# Engineering a nanobody against a DUF2524 family protein

The target was a DUF2524 family protein from Companilactobacillus, and the sequence used may represent a single domain of it. The site considered here was almost entirely helical, with polar and acidic side chains interspersed among aromatic and aliphatic ones.

Target sequence: MIVNEDVLAISRAVDQLSKVSEEIGRTTEQIENVEEEQYLATLQGIDDPTYQYQIDNLRCHRDDLDIDKSKARTDVYEKFEHYYS

The binder was a nanobody (VHH) of 126 residues, which at the outset could not be placed on the target with confidence.

Starting sequence: QVQLVESGGGLVQAGGSLRLSCAASGRTFSIFVMGWFRQAPGKEREIVGAIFWRTGSTYYADSVRGRVTISRDYAQNTVYLQMNSLKPEDTAVYYCAASTTPLSGKISAEEKYDYWGQGTQVTVSS

The two are predicted to dock like this:
Amino acid sequence: MIVNEDVLAISRAVDQLSKVSEEIGRTTEQIENVEEEQYLATLQGIDDPTYQYQIDNLRCHRDDLDIDKSKARTDVYEKFEHYYS
Amino acid sequence: QVQLVESGGGLVQAGGSLRLSCAASGRTFSIFVMGWFRQAPGKEREIVGAIFWRTGSTYYADSVRGRVTISRDYAQNTVYLQMNSLKPEDTAVYYCAASTTPLSGKISAEEKYDYWGQGTQVTVSS
């Protein structure tokens, strides 16, 4: 069976979309974990601003991933359109 | 994999200033936090400060607060440590460190940093 380059391009685009989506999930879990640590520190009377700095940093990373996801979704769409043209 | 190379160390008189640089190469897109540490002879290595790579938020140890500034250059993947009003007790080997996983817990914990530079000597004469 001869492998179609257009089919391979679709497969790679779908894989990229999946990878970015998984990374968004991992980053969300990391944010939740740091938020829990921040809360526990507050219960112990610890006011450490670096917890919030870490949360903000992770949120910026996730915002970049959301942009990457949008681009990956568009790429999948364009690869399908090319295949059927 | 990230490689870190410090530069800018040397001999300076008390009251003087010095700017250290740390150039990062390799998979630099994975860096979340850059830290500066120092180790004086006979002492344990201690944090000087850190910068959160995406937001630019900074943290400074109390021992250097008000005398140092950490900044970054995104385009060159470089972090800087500007040290002013230097004292003989600032004499140490200064290390650049990077965390490529999001930090949880204390920013000052050495085990949170998975890549380290070779160190650069800073000597402050009285």

All structures and effects on binding were computed rather than measured, with each outcome reflecting how a predicted interface was judged. Each round made one substitution in the incumbent, the best design so far, and was compared with it. Residues are numbered sequentially along each chain, not by an antibody scheme.

## Round 1: F52D

Binder Phe52, in CDR2, had no assignable contacts when it was changed to aspartate. The modelled interface deteriorated. The variant's position was also uncertain, so the loss of the ring could not be separated from the arrival of a charge.

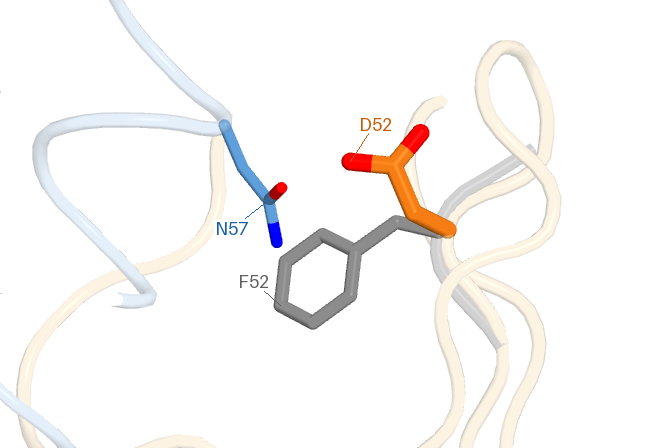
F52D near target Asn57, with the old binder laid onto the new pose, the old side chain gray, the new one orange and the target residue blue. Throughout, dashed lines are the polar contacts of just the one model drawn; the text goes by what most predictions agree on, which may be fewer bonds.

## Round 2: F52N

The same phenylalanine was replaced with asparagine, a neutral counterpart of aspartate. This variant was expected to be a weaker binder. No reliable contacts emerged, but the two results together suggested that losing the large hydrophobic ring mattered, whatever the charge of its replacement.

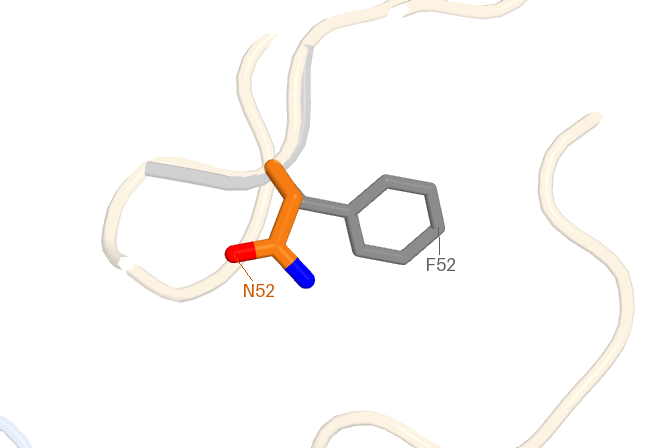
F52N, with the old binder laid onto the new pose and no target residue close enough to draw.

## Round 3: I107F

In CDR3, Ile107, whose partners were unknown, became a larger, aromatic phenylalanine. The modelled interface deteriorated. The binding geometry remained too uncertain to supply a reason.

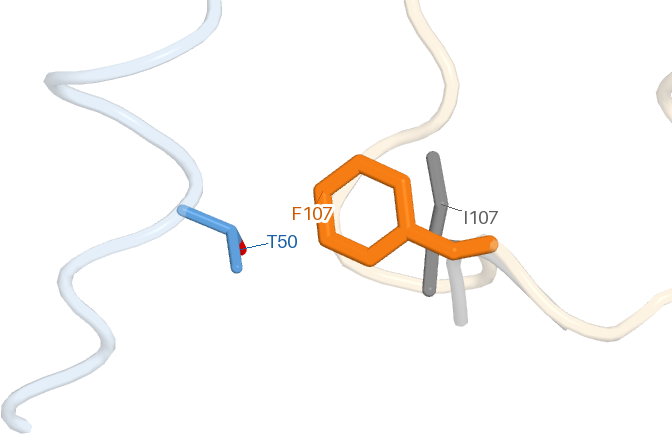
I107F near target Thr50, with the old binder superimposed on the new pose.

## Round 4: F32A

Phe32 in CDR1, also without established contacts, was cut back to alanine. A weaker binder was predicted. The position may have needed more hydrophobic bulk than a methyl group offered, although there was no dependable pose to confirm this.

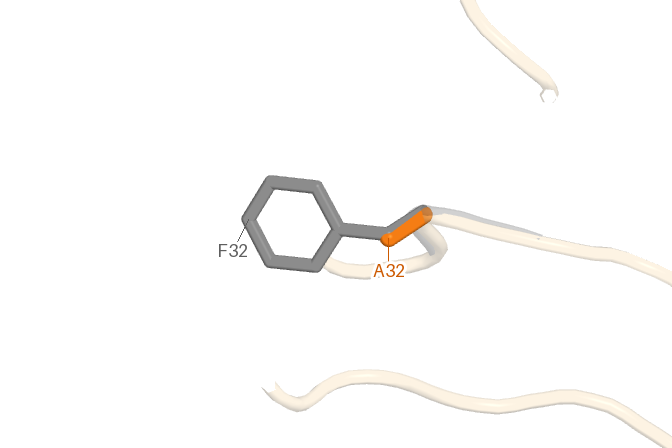
F32A, with the old binder overlaid on the new pose and no target residue within drawing range.

## Round 5: L103T

Leu103 in CDR3 had no defined partner and was exchanged for the smaller, more polar threonine. The modelled interface was essentially unchanged. Placement stayed uncertain, and the incumbent kept its leucine.

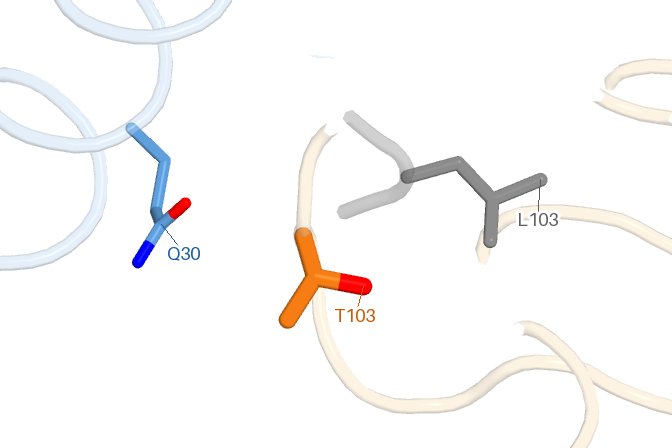
L103T near target Gln30, with the old binder laid onto the new pose.

## Round 6: T55R

Thr55 in CDR2, its contacts unresolved, was replaced with a long, positively charged arginine. The result was expected to bind more weakly. No trustworthy pose appeared to explain why, but adding a positive charge here brought no predicted benefit despite the target's many acidic residues.

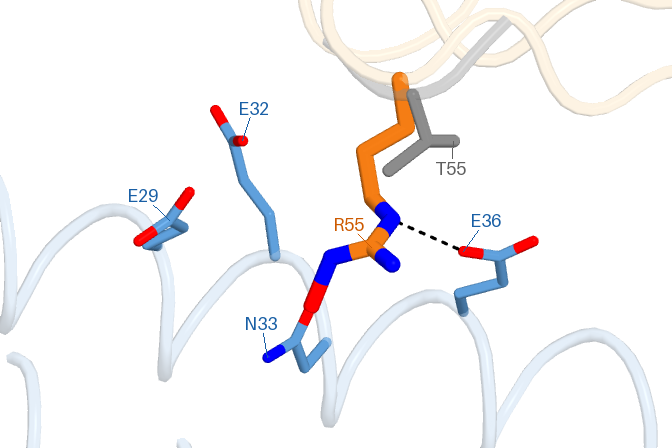
T55R with target Glu29, Glu32, Asn33 and Glu36, the old binder superimposed on the new pose.

## Round 7: P102N

Asparagine was substituted for CDR3 Pro102, which had no reliable contacts in the incumbent. The modelled interface deteriorated, and the pose remained doubtful. Because proline restricts the backbone, its removal may have loosened a useful loop shape.

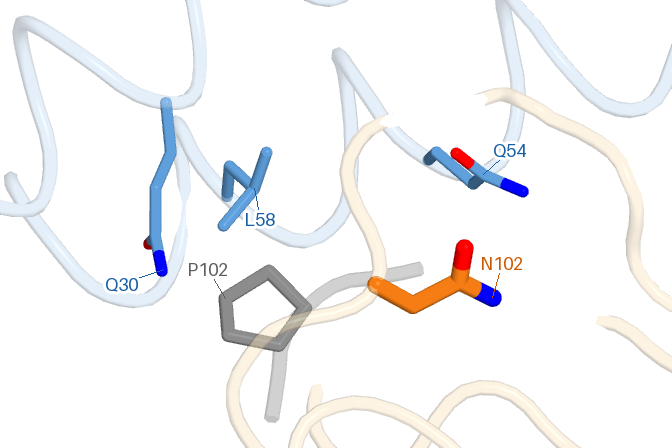
P102N with target Gln30, Gln54 and Leu58.

## Round 8: L103D

Binder Leu103, still without known partners, was changed to aspartate. This design was expected to be a weaker binder, and it could not be placed reliably. Since threonine had been tolerated, the negative charge was a likelier cause than the loss of leucine, particularly against an acidic target.

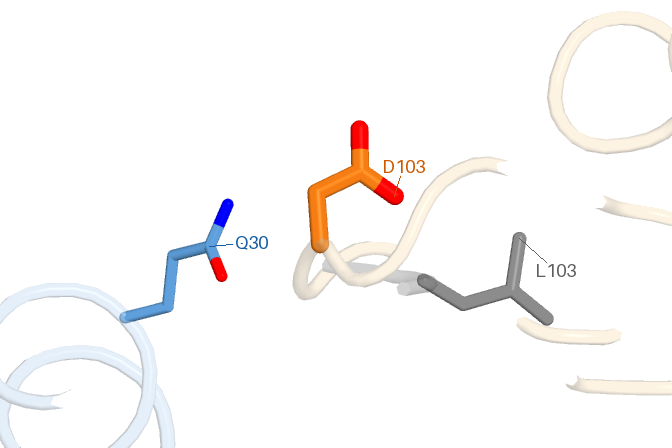
L103D near target Gln30, with the old binder overlaid on the new pose.

## Round 9: T55A

Binder Thr55, which had no assignable contacts, was shortened to alanine, removing a hydroxyl and a methyl group. The modelled interface improved greatly, and the variant became the incumbent.

The nanobody now adopted a confident pose. Ala55 lay against target Asp56 and Asn57 and made a backbone hydrogen bond with Asn57. A small side chain probably let CDR2 approach the helix closely enough for this bond to form. That reading also fitted the poorer predictions for branched threonine and long arginine.

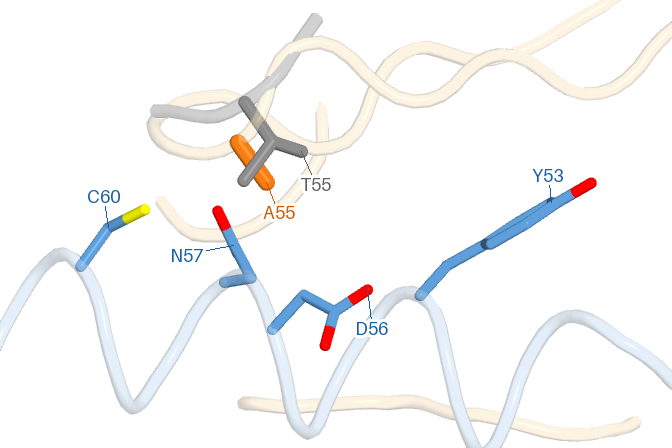
T55A with target Tyr53, Asp56, Asn57 and Cys60.

## Round 10: F32L

In the new incumbent, Phe32 of CDR1 rested on target Leu58 and shared a backbone hydrogen bond with Asn57. It was replaced with leucine. The variant was expected to be a stronger binder, and F32L was carried forward.

Leu32 kept both interactions and also met target His61. Nearby, binder Phe29 gained contact with target His61 and Leu65. CDR3 gave up a backbone hydrogen bond between Pro102 and target Gln54, along with the contact between Ile107 and target Thr50. Leucine seemed to fit the helix better than a rigid ring while retaining bulk that alanine lacked, although alanine had been tested in a different background.

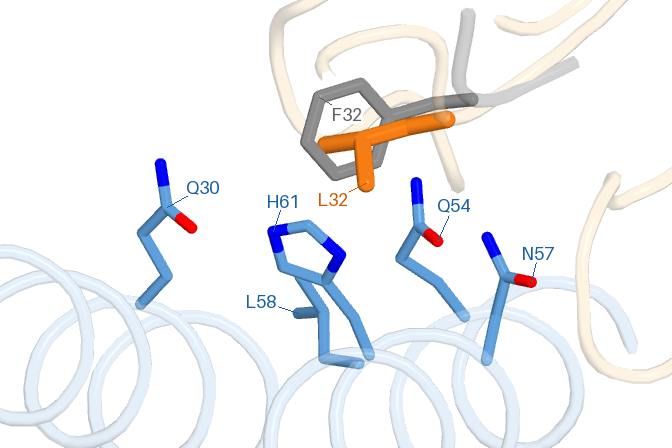
F32L with target Gln30, Gln54, Asn57, Leu58 and His61.

## Round 11: R54Y

Arg54 in CDR2 was changed to tyrosine. The arginine had formed a salt bridge with target Asp64, lain against Cys60 and His61, and made a hydrogen bond with His61 and a backbone hydrogen bond with Asn57. With the substitution, the modelled interface improved, and R54Y joined T55A and F32L in the incumbent.

Tyr54 preserved the hydrogen bonds and packing and added close contact with target Asn57. The salt bridge disappeared, as did the recently gained contacts of binder Phe29. Covering this stretch of helix with a flat ring was apparently worth more than the charge pair, perhaps because exposed salt bridges compete with water.

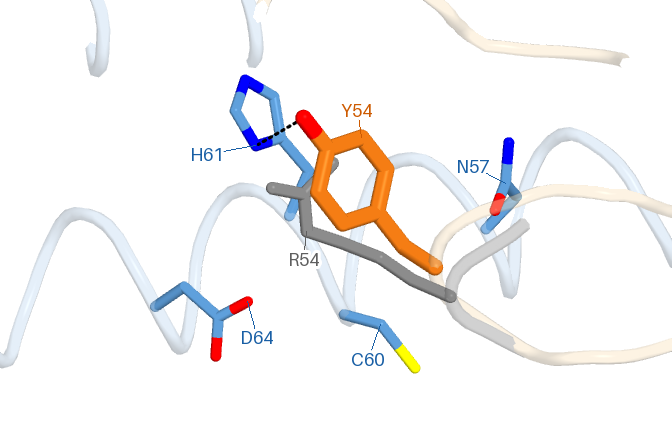
R54Y with target Asn57, Cys60, His61 and Asp64.

## Round 12: S104D

Ser104 in CDR3, which sat against target Tyr51, became aspartate. The modelled interface deteriorated sharply, so serine was retained.

Asp104 exchanged that packing for a backbone hydrogen bond with Tyr51. Elsewhere, hydrogen bonds from binder Tyr54 to target His61 and from binder Tyr74 to target Asp64 were lost, together with the backbone bond between binder Leu103 and target Gln54. Repulsion between the new carboxylate and nearby target Glu37 may have shifted the nanobody, which would explain such widespread changes.

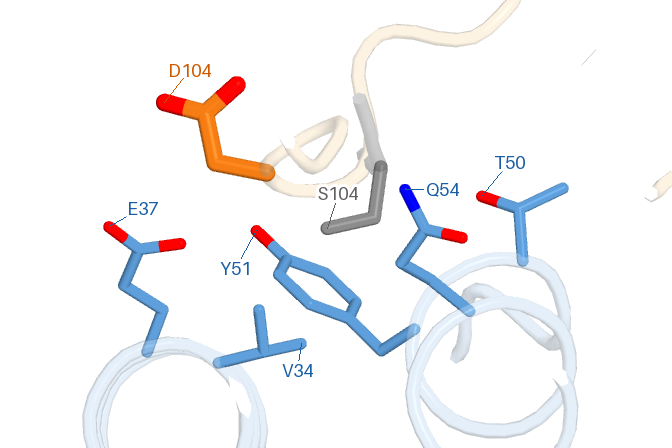
S104D with target Val34, Glu37, Thr50, Tyr51 and Gln54.

## Round 13: G105T

The next CDR3 residue, Gly105, shared a backbone hydrogen bond with target Thr50 and was replaced with threonine. A weaker binder was predicted, and the incumbent stood.

Thr105 leaned on target Tyr51 but no longer made the hydrogen bond. Binder Phe52 also lost touch with target Thr50, while binder Phe29 reached target Glu23. Glycine permits close approaches and backbone angles that a branched residue resists, and the loop probably relied on that freedom.

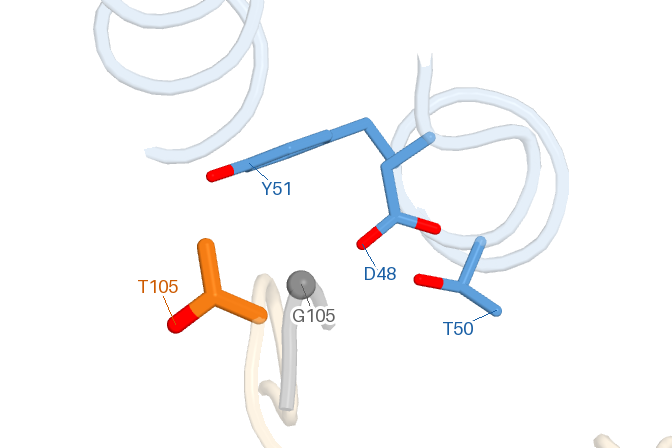
G105T with target Asp48, Thr50 and Tyr51.

## Round 14: T101Q

Thr101 in CDR3, which only grazed target Gln54, was exchanged for the longer glutamine. Predicted binding stayed about the same, and the substitution was not kept. Gln101 made similarly marginal contact, suggesting that the extra reach found nothing useful.

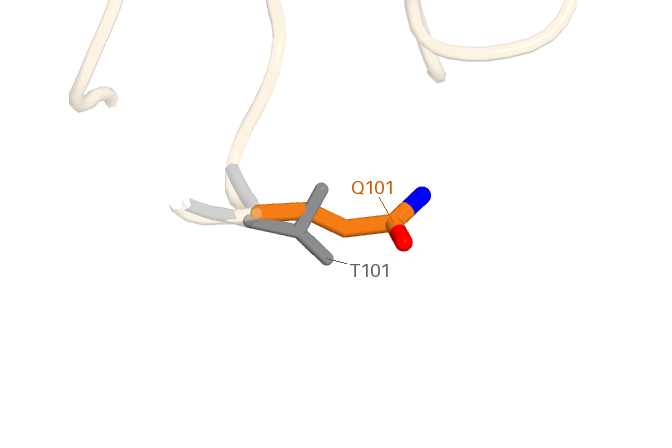
T101Q, with no target residue near enough to be shown.

## Round 15: F52L

In the incumbent, Phe52 of CDR2 spread across target Thr50, Tyr53, Gln54 and Asn57. Leucine was put in its place. The variant was expected to be a much weaker binder and was set aside.

Leu52 reached only Tyr53 and Asn57, and neighbouring CDR2 interactions fell away. Binder Trp53 lost its backbone hydrogen bond with target Asn57, and binder Ala55 and Ser57 parted from target Asp56 and Tyr53, respectively. New packing of binder Phe29 against target Glu23 and a hydrogen bond from binder Ser104 to target Glu37 did not compensate. Taken with the earlier aspartate and asparagine results, this suggested that the broad ring seated the loop in a way that hydrophobicity alone could not.

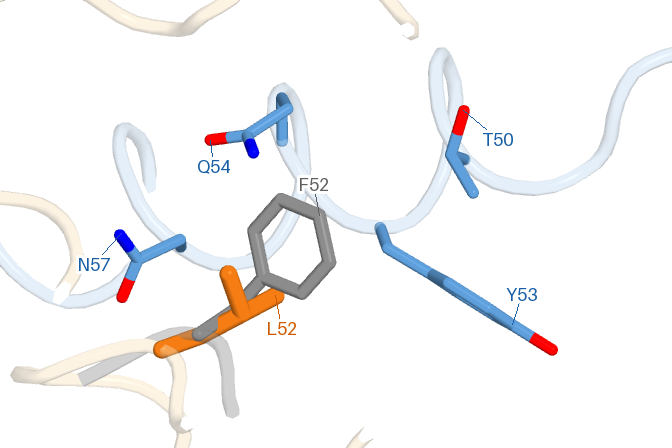
F52L with target Thr50, Tyr53, Gln54 and Asn57.

## Round 16: E110P

Glu110 in CDR3 had no persistent contact with the target and was changed to proline. The modelled interface neither improved nor deteriorated appreciably, so glutamate stayed. Pro110 likewise found no lasting partner, which probably explained why so large a chemical change mattered so little.

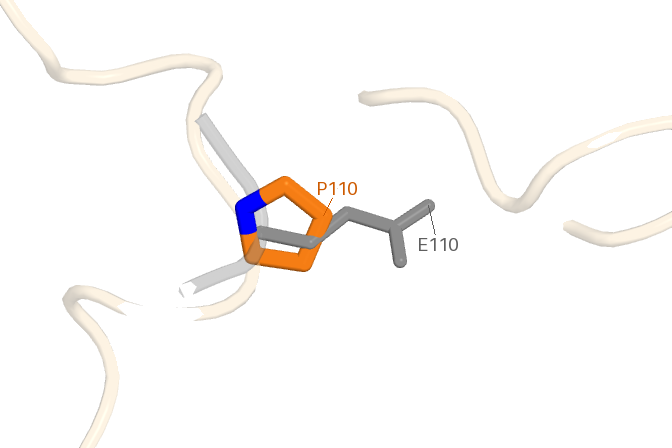
E110P, with no target residue close enough to appear.

## Round 17: S104G

Binder Ser104, resting against target Tyr51, was reduced to glycine. The design was expected to bind about as well as the incumbent, which was retained.

Gly104 only brushed target Val34, Glu37, Tyr51 and Gln54. Binder Phe52 lost contact with target Thr50, and binder Leu103 lost its backbone hydrogen bond with target Gln54, at little apparent cost. The serine side chain thus seemed dispensable, pointing to added charge or bulk as the problem with aspartate.

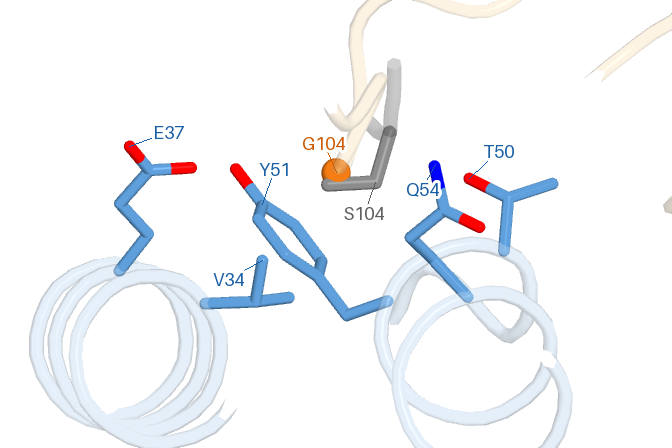
S104G with target Val34, Glu37, Thr50, Tyr51 and Gln54.

## The final design and what the target favoured

The best design was the incumbent from round 11, carrying F32L, R54Y and T55A. Its interface was predicted with confidence, and it was expected to be a far stronger binder than the starting nanobody.

Final sequence: QVQLVESGGGLVQAGGSLRLSCAASGRTFSILVMGWFRQAPGKEREIVGAIFWYAGSTYYADSVRGRVTISRDYAQNTVYLQMNSLKPEDTAVYYCAASTTPLSGKISAEEKYDYWGQGTQVTVSS

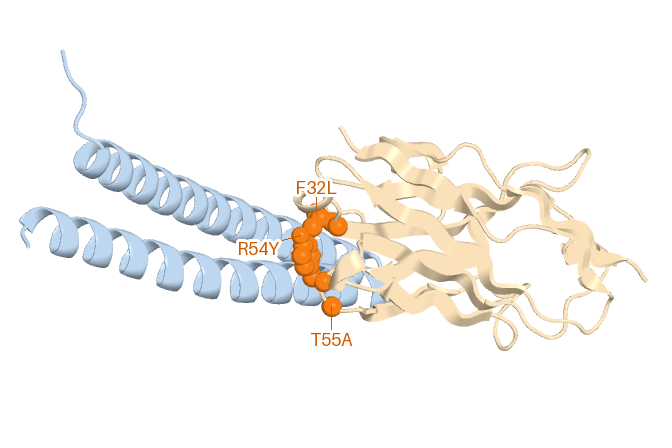
The final complex, with the target pale blue, the binder pale orange and the side chains that differ from the start as orange spheres.

The modelled interface centred on target Asn57, which shared backbone hydrogen bonds with binder Leu32, Trp53, Tyr54 and Ala55. Around this core, binder Ser57 met target Tyr53, and framework Tyr74 hydrogen-bonded to target Asp64. CDR3 residues Pro102 to Gly105 covered target Gln30, Thr50, Tyr51 and Gln54.

The predictions favoured a close fit by uncharged side chains. In the binder, that meant a small alanine at position 55, a phenylalanine ring at 52, tyrosine over arginine at 54 and a medium-sized aliphatic leucine at 32. In CDR3 they favoured glycine at 105 and a small neutral residue at 104, with less certain support for Pro102 and Ile107 from rounds that lacked a reliable pose. Positions 101 and 110 were indifferent to the substitutions tried. The changes to avoid, by these predictions, were added bulk at 55 or 105, loss of the ring at 52, truncation to alanine at 32, and aspartate at 103 or 104.